# Side-chain changes in a minibinder against FlgC

The target was FlgC, a rod protein of the bacterial flagellar basal body: MANKLTIFDVAGRSMAAQQVRLNTVASNLANASSVSGSPDTVYRPIKPIFETQYHDVMEKTGIATVDVTDISQSKAPPEKRYAPNHPLADKDGYIFAPPIDQNAEMIDMLETSRQYQNNIEVLSTAKTLLLKTLNVGK

The starting design was a 93-residue minibinder: DKKKKEEKKKEKEKYKKKMIKYMRKLMKLQRKLQKLAKKAEKYIKDEDDDDDDEDEEIIIKKIARDMDKYKDELKKNLKKLLKVMKKFEKTDE

Folding the sequences together gives this model.
């Protein structure tokens, strides 16, 4: 059975995928300064897992959709910092910080911004098609 | 010096908070556009939905108007996010 999508479905799915990406970036940035006294309790950065979907709309328009299939947690080790005067320091004077790559987060944010702009253009076309269904000519 | 380093850190934290704020606004606006797209799809897929043409015209025009409203707000907040991202990058220089 072939998947048939409207331009509204394509825009909606793309926006949903970019919303998940933007949410993971926001979460990672908001927690970047959250240190812990134990490596087991420190915030771990998250990333969406995307899958590109091809549809009959793709053949007519050249537009493919991107779906989020999962969210993964980073397996990178926490950043160990010597800060013996920190209130959360362990008995050896260490605190643990999330292993967040700010450059990677900024790149994801730029890509998301570009995809949002593309979706705005698709939605402008979708609105035009919606208004044509009125068949009033005025 | 140490005082200048601390001021850069505070400025960078300020821009990070702004980026998160605008990202949350974008996500909210996108959810509103997704709901409107679902409503619009109903009226495009079913050409035989003529039970109440006058009410359908009112609903379709409202959907189109709300799409324009949220689309414009999305553009506005996306520009603000991009400006803050540039400022955030420059504080490393």
């Amino acid at each position: 059975m072939a998947n048939k999508l409207t331009i509204f479905d394509v825009a909606g799915r793309s926006m949903a995928a970019q919303q998940v990406r933007l949410n993971t970036v926001a979460s990672n940035l908001a927690n970047a300064s959250s240190v812990s006294g134990s490596p087991d309790t420190v915030y771990r950065p998250i990333k969406p897992i995307f899958e590109t979907q091809y549809h009959d709309v793709m053949e007519k328009t050249g537009i493919a959709t991107v779906d989020v299939t999962d969210i993964s947690q980073s397996k990178a080790p926490p950043e160990k910092r010597y800060a013996p005067n920190h209130p959360l320091a362990d008995k050896d004077g260490y605190i643990f910080a999330p292993p967040i790559d700010q450059n990677a987060e900024m790149i994801d944010m730029l890509e998301t911004s570009r995809q949002y702009q593309n979706n705005i253009e698709v939605l402008s076309t979708a609105k035009t098609l919606l208004l044509k269904t009125l068949n009033v000519g005025k | 010096d140490k005082k200048k380093k601390e001021e850069k850190k505070k400025e960078k934290e300020k821009y990070k908070k702004k980026m998160i704020k605008y990202m949350r606004k974008l996500m909210k606006l996108q959810r509103k556009l997704q709901k409107l797209a679902k409503k619009a799809e109903k009226y495009i897929k079913d050409e035989d939905d003529d039970d109440d043409d006058e009410d359908e015209e009112i609903i379709i025009k409202k959907i189109a108007r709300d799409m324009d409203k949220y689309k414009d707000e999305l553009k506005k907040n996306l520009k603000k996010l991009l400006k803050v991202m540039k400022k955030f990058e420059k504080t490393d220089e």

The binder laid two helices along a mostly helical, largely hydrophobic site. Target residues L29, M106 and M109 marked one end, M15, L22, Y116 and I120 the middle, and F8, L130 and L134 the other end, with polar groups such as D9, Q19 and K127 alongside. All structures and binding effects here were computed, not observed. Each trial modified the baseline, meaning the best design up to that point.

## Trial 1: M to Y at position 85

Binder M85, in the second helix, lay against target M106, M109 and L110. With tyrosine there, the binder's hold was predicted to tighten greatly, and the mutation entered the baseline.

Y85 kept the same partners, so the likely gain was a broad, rigid ring covering that hydrophobic patch more fully. Elsewhere, binder E13 gained a hydrogen bond to target S33.

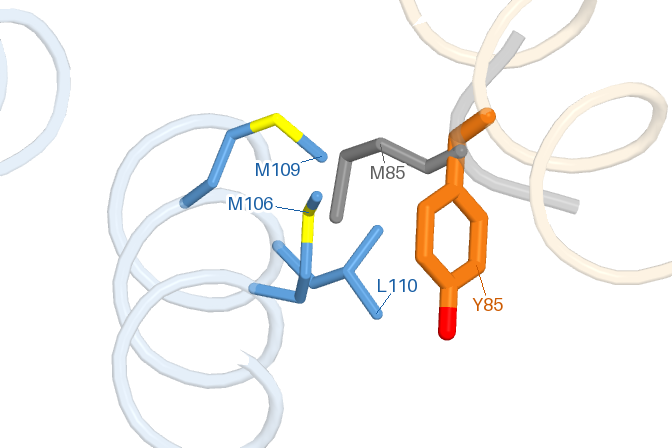
M to Y at position 85, with the old side chain gray, the new one orange, and target M106, M109 and L110 blue. Only one of the repeated predictions is pictured each time, with dashes for its possible hydrogen bonds; the description keeps to bonds found in a majority of the models.

## Trial 2: R to K at position 31

Binder R31, in the first helix, rested on target Q19. Lysine against the baseline came out equivalent in predicted binding and was not kept. K31 only grazed Q19, suggesting that the arginine's contact had been worth little.

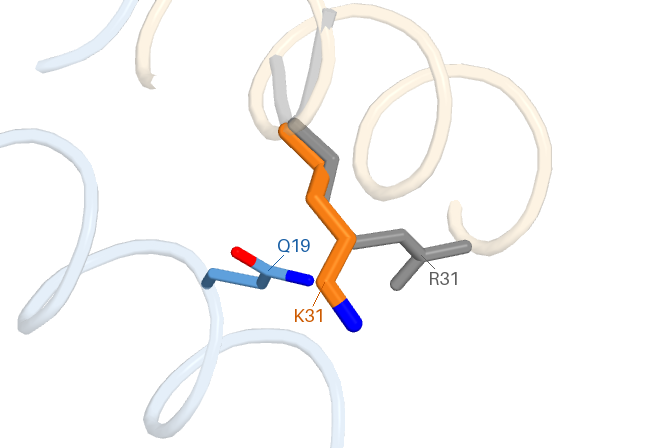
R to K at position 31, beside target Q19.

## Trial 3: K to N at position 61

Binder K61, in the second helix, leaned on target L134. Versus the baseline, the asparagine variant was modelled as an equally good binder, and K61 stayed. The shorter N61 merely brushed target L131 and L134, so close packing here seemed dispensable.

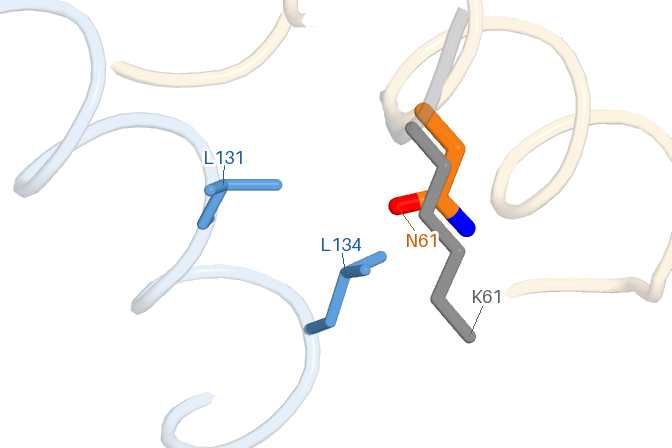
K to N at position 61, with target L131 and L134.

## Trial 4: I to L at position 44

Binder I44, late in the first helix, touched target F8 and L130. With leucine in its place, the grip was expected to stay about the same, and the baseline stood. L44 kept F8 but lost L130, apparently an affordable loss.

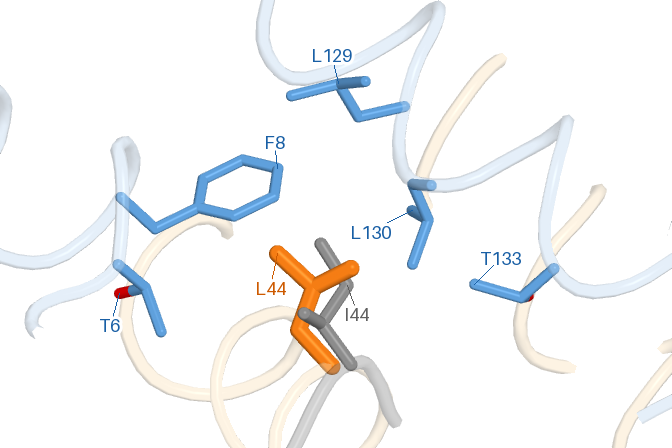
I to L at position 44, near target F8, L129 and L130.

## Trial 5: E to Y at position 41

Binder E41 hydrogen-bonded to target T6 and touched F8, while sitting near the like charge of D9. Set against the baseline, tyrosine made no real difference to computed binding and was dropped.

Y41 lay on target L5 and F8. Added packing and relief from repulsion may have just balanced the lost hydrogen bond.

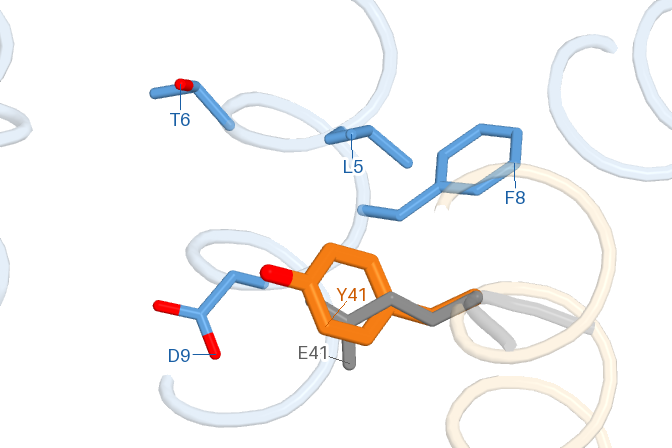
E to Y at position 41, among target L5, T6, F8 and D9.

## Trial 6: E to D at position 41, K to M at position 71, L to Y at position 78

Binder E41 contacted target T6 and F8, binder K71 met target I120 and S124, and binder L78 sat on target S113 and Y116. Relative to the baseline, this variant was predicted to be the weaker binder and was set aside.

D41 kept both the bond to target T6 and the like-charge pairing with D9. M71 exchanged a hydrogen bond to target S124 for contact with L123, and Y78 additionally reached target R114. Binder L26 came off target L22, perhaps because the bulky tyrosine shifted the central packing, though no mutation could be blamed individually.

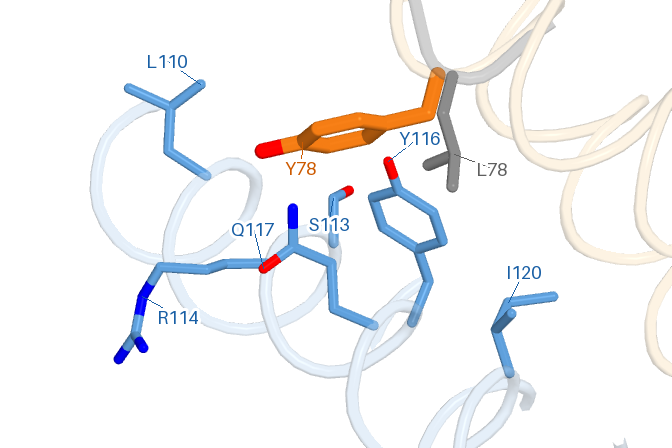
L to Y at position 78, with target S113, R114, Y116 and their neighbours.

## Trial 7: M to V at position 23

From the first helix, binder M23 spanned target L22, V25, A26 and M109. With valine present, the modelled hold loosened sharply, so methionine stayed.

V23 reached only target L22 and M109, and neighbouring binder L26 lost its own contact with L22. A short, branched side chain probably could not fill this recess.

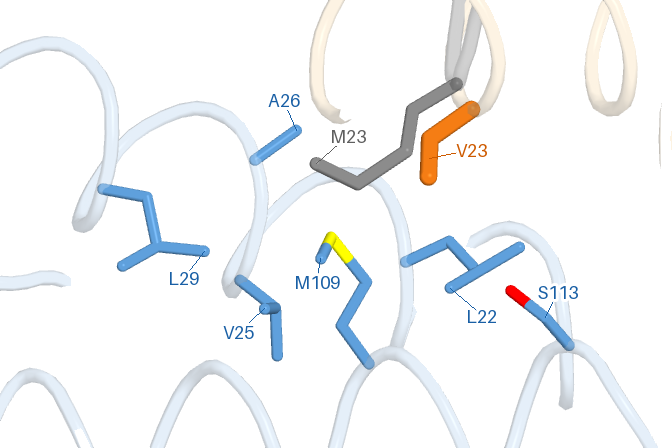
M to V at position 23, facing target L22, V25, A26 and M109.

## Trial 8: L to G at position 26

Binder L26 bridged target L22 and Y116 in the middle of the site. Glycine against the baseline gave weaker predicted binding and was discarded. G26 scarcely met Y116, and the likely costs were lost hydrophobic burial and glycine's poor support for a helix.

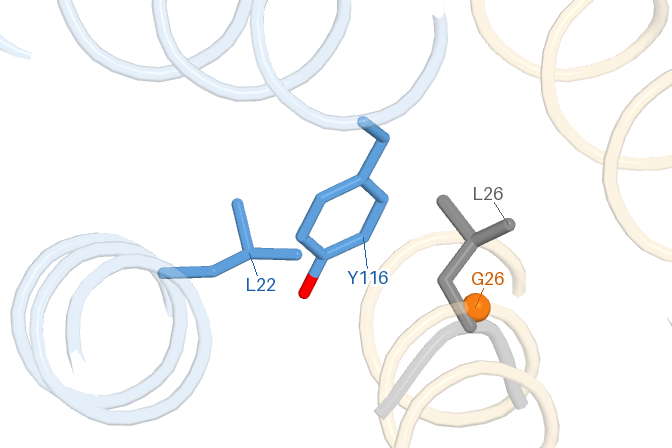
L to G at position 26, with target L22 and Y116.

## Trial 9: K to L at position 71

Binder K71 lay on target I120 and hydrogen-bonded to S124, with its positive charge near that of target K127. Versus the baseline, the leucine variant was predicted to be the stronger binder, and it was carried forward.

L71 nestled against target I120 and L123. Removing repulsion while covering more hydrophobic surface plausibly outweighed the lost hydrogen bond. Methionine had made the same contacts in trial 6, where the accompanying mutations may have hidden a benefit.

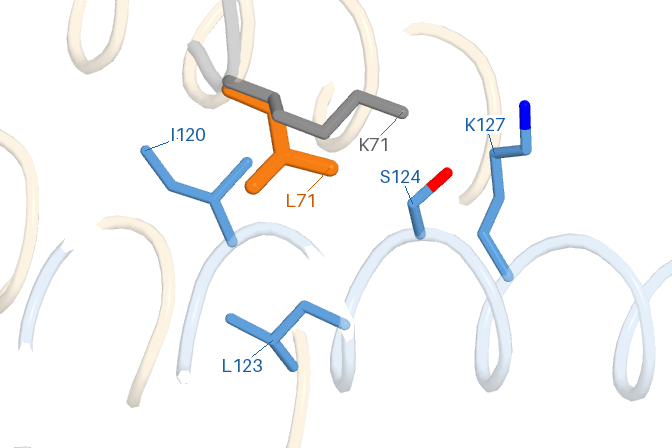
K to L at position 71, beside target I120, L123, S124 and K127.

## Trial 10: M to N at position 27

Binder M27 covered target Q19, L22 and N23, with a backbone hydrogen bond to Q19. With asparagine there, the hold was expected to loosen, and the baseline was unchanged.

N27 hydrogen-bonded to target Y116 and the backbone of Q19, but no longer reached N23. The polar contacts apparently did not repay the loss of methionine's longer nonpolar surface.

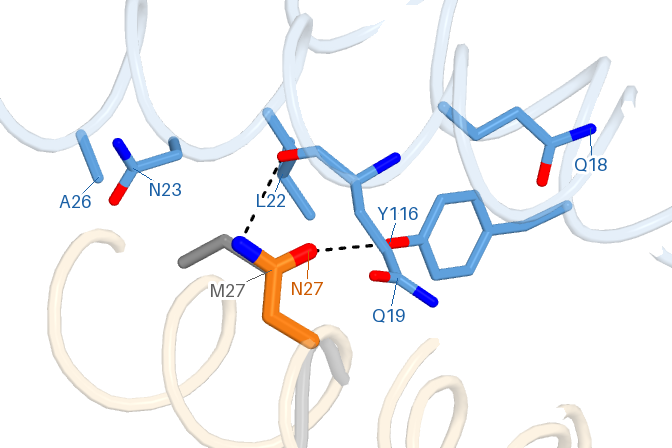
M to N at position 27, among target Q19, L22, N23 and Y116.

## Trial 11: I to L at position 44

This mutation recurred on the baseline containing L71, where binder I44 still touched target F8 and L130. The comparison gave equivalent computed binding, and isoleucine remained. This time L44 paired target F8 with L129, again suggesting that its contact with L130 was optional.

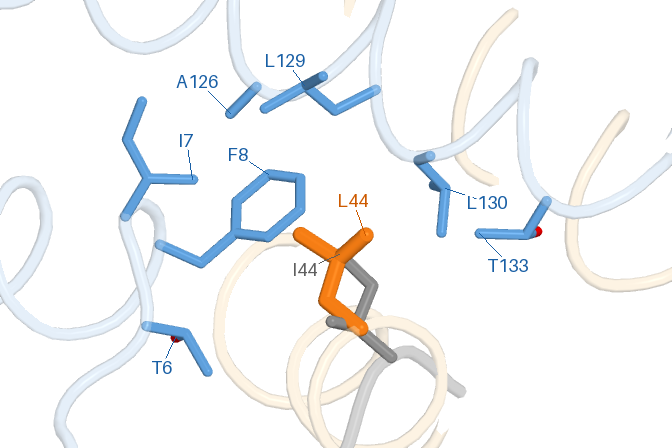
I to L at position 44, with target F8, L129, L130 and surrounding residues.

## Trial 12: Q to L at position 34

Binder Q34 hydrogen-bonded to the backbone of target G12 and rested on M15. Next to the baseline, the leucine variant was predicted to bind about equally well and was not adopted. L34 made nonpolar contact with both residues, which probably compensated for the missing bond.

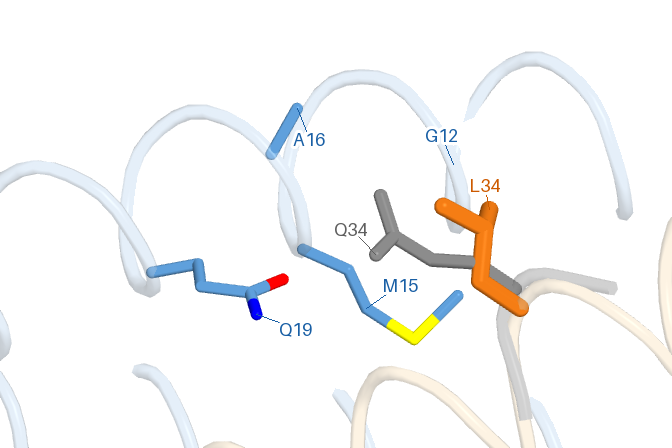
Q to L at position 34, near target G12, M15, A16 and Q19.

## Trial 13: K to P at position 3, M to N at position 27, E to S at position 41

Binder K3 had no lasting target contact, binder M27 covered target Q19, L22 and N23, and binder E41 sat near target D9, no longer bonded to T6. With all three mutations, the modelled grip held steady, and none was kept.

P3 stayed clear of the interface, N27 again lost target N23, and S41 hydrogen-bonded to target T6 and D9. Since N27 alone had been unfavourable, serine may have offset it, although that effect was not isolated.

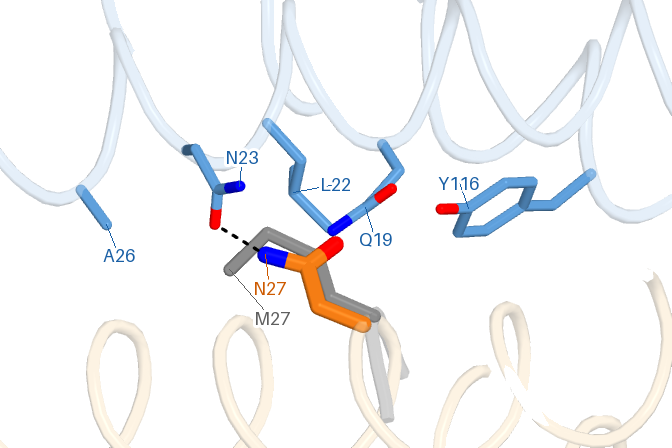
M to N at position 27, facing target Q19, L22, N23, A26 and Y116.

## Trial 14: L to I at position 81

Binder L81, in the second helix, pressed on target M109. Isoleucine against the baseline gave far weaker predicted binding, so leucine stayed.

I81 contacted target S113 instead, and binder Y85 also left target M109 while picking up I107. The altered side-chain shape seems to have upset the fit of both binder residues around that methionine.

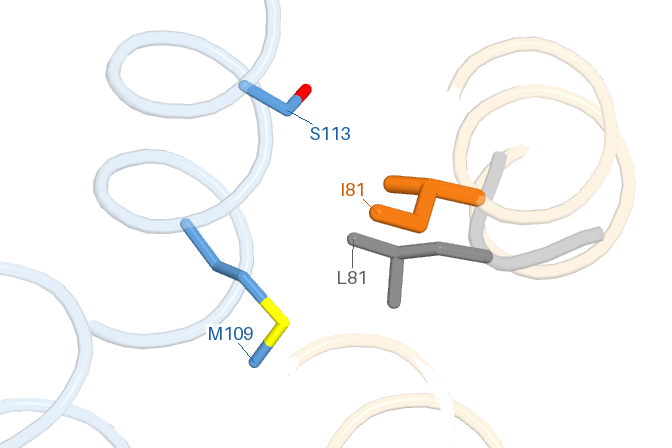
L to I at position 81, with target M109 and S113.

## Trial 15: M to L at position 19

Binder M19 met target M106 and M109 from the first helix. Versus the baseline, the leucine variant was computed to be a comparable binder and was not retained. L19 preserved both contacts, so either hydrophobic shape appeared adequate.

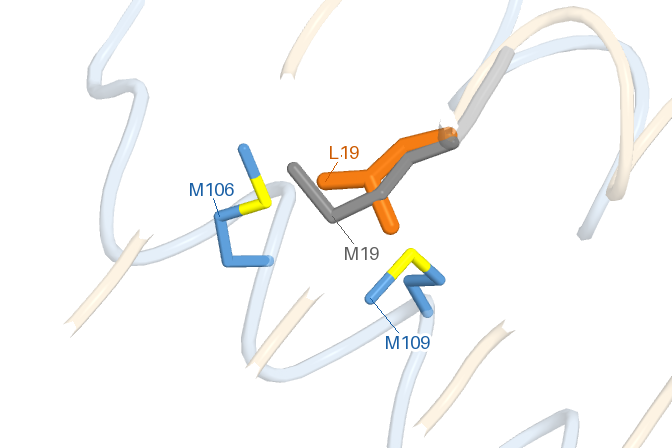
M to L at position 19, beside target M106 and M109.

## Trial 16: R to K at position 31, I to F at position 44, D to K at position 68

Binder R31 now only skimmed target Q19, binder I44 touched target F8 and L130, and binder D68 formed a salt bridge with target K127. With these mutations together, the hold was predicted to loosen, and the baseline stood.

K31 remained marginal, F44 met target T6, F8 and T133, and K68 hardly reached target K127. Replacing a salt bridge with like charges was the likeliest cost. K31 had been neutral alone, but the larger F44 could have contributed.

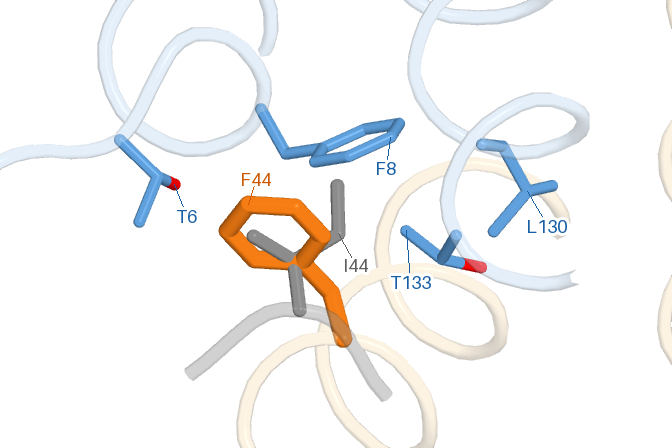
I to F at position 44, among target T6, F8, L130 and T133.

## Trial 17: A to V at position 37, I to L at position 60, L to Y at position 81

Binder A37 sat on target F8, binder I60 on target L130 and L134, and binder L81 on target M109. Against the baseline, this combination came out much weaker in modelled binding and was dropped.

V37 added target M15, L60 kept its partners, and Y81 touched target M109 and S113, hydrogen-bonding to the M109 backbone. Meanwhile, binder M23 lost target V25 and A26, as valine had in trial 7. The large ring at position 81 may have displaced it, though the three effects could not be separated.

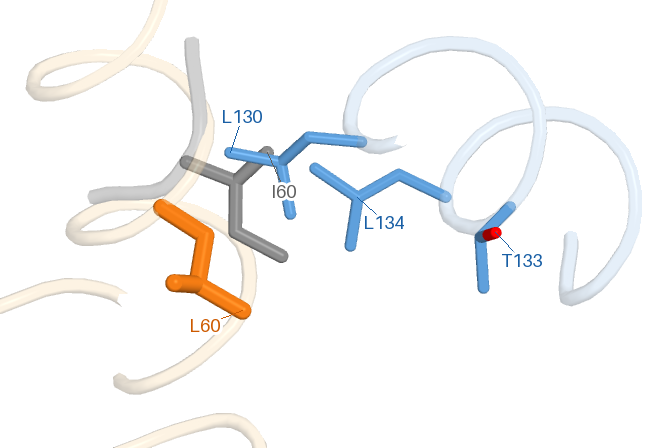
I to L at position 60, with target L130, T133 and L134.

## Trial 18: Q to N at position 30, E to S at position 41, L to I at position 78

Binder Q30 touched target M15 and Y116 and hydrogen-bonded to the M15 backbone. Binder E41 lay near target D9, and binder L78 on target S113, Y116 and Q117. Versus the baseline, this variant was predicted to be the stronger binder, and all three mutations were kept.

N30 preserved the glutamine's contacts and added a hydrogen bond to target Q19. S41 bonded to target T6 and D9, while I78 retained target Y116 and Q117 but released S113. Trading repulsion for hydrogen bonds at position 41 would fit trial 13 too, but the credit belonged to the set.

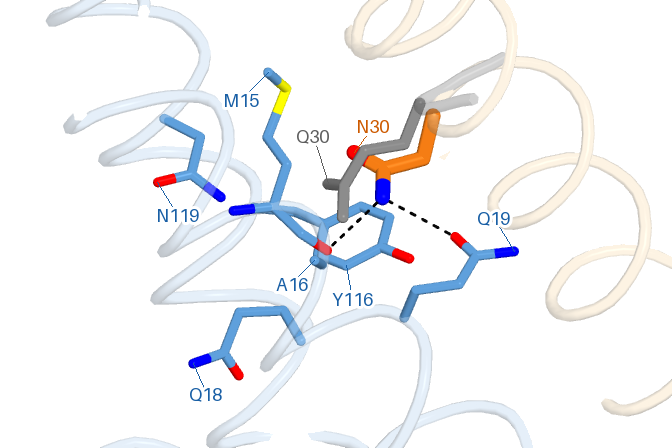
Q to N at position 30, near target M15, Q19 and Y116.

## The final design

The best design came from trial 18 and was predicted to bind far better than the start. It carried N30, S41, L71, I78 and Y85: DKKKKEEKKKEKEKYKKKMIKYMRKLMKLNRKLQKLAKKASKYIKDEDDDDDDEDEEIIIKKIARDMDKYLDELKKNIKKLLKVYKKFEKTDE

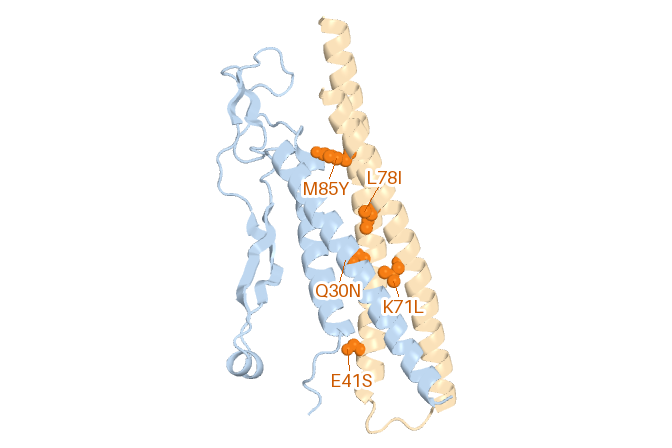
The final complex, with the target pale blue, the binder pale orange, and side chains that differ from the start as orange spheres.

## What FlgC wants from a binder

The predictions favoured closely fitted hydrophobic packing, above all around target M109. That meant tyrosine at binder position 85, leucine at 81 and a long methionine at 23, while 19 accepted methionine or leucine. In the middle, they favoured substantial nonpolar side chains at binder positions 26 and 27 over target L22, and leucine at 71 against target I120 and L123.

Polar groups did well where they complemented the target. Binder N30 and S41 were favoured as a set with I78, and an acidic residue at 68, opposite target K127, seemed worth preserving. Binder positions 31, 34, 44 and 61 tolerated the single mutations tried.

The predictions argued against shortening binder residues 23, 26 or 27 and against reshaping L81, even to isoleucine. Less certainly, because the evidence came from combined mutations, they also disfavoured tyrosine at 78 or 81 and a positive charge at 68.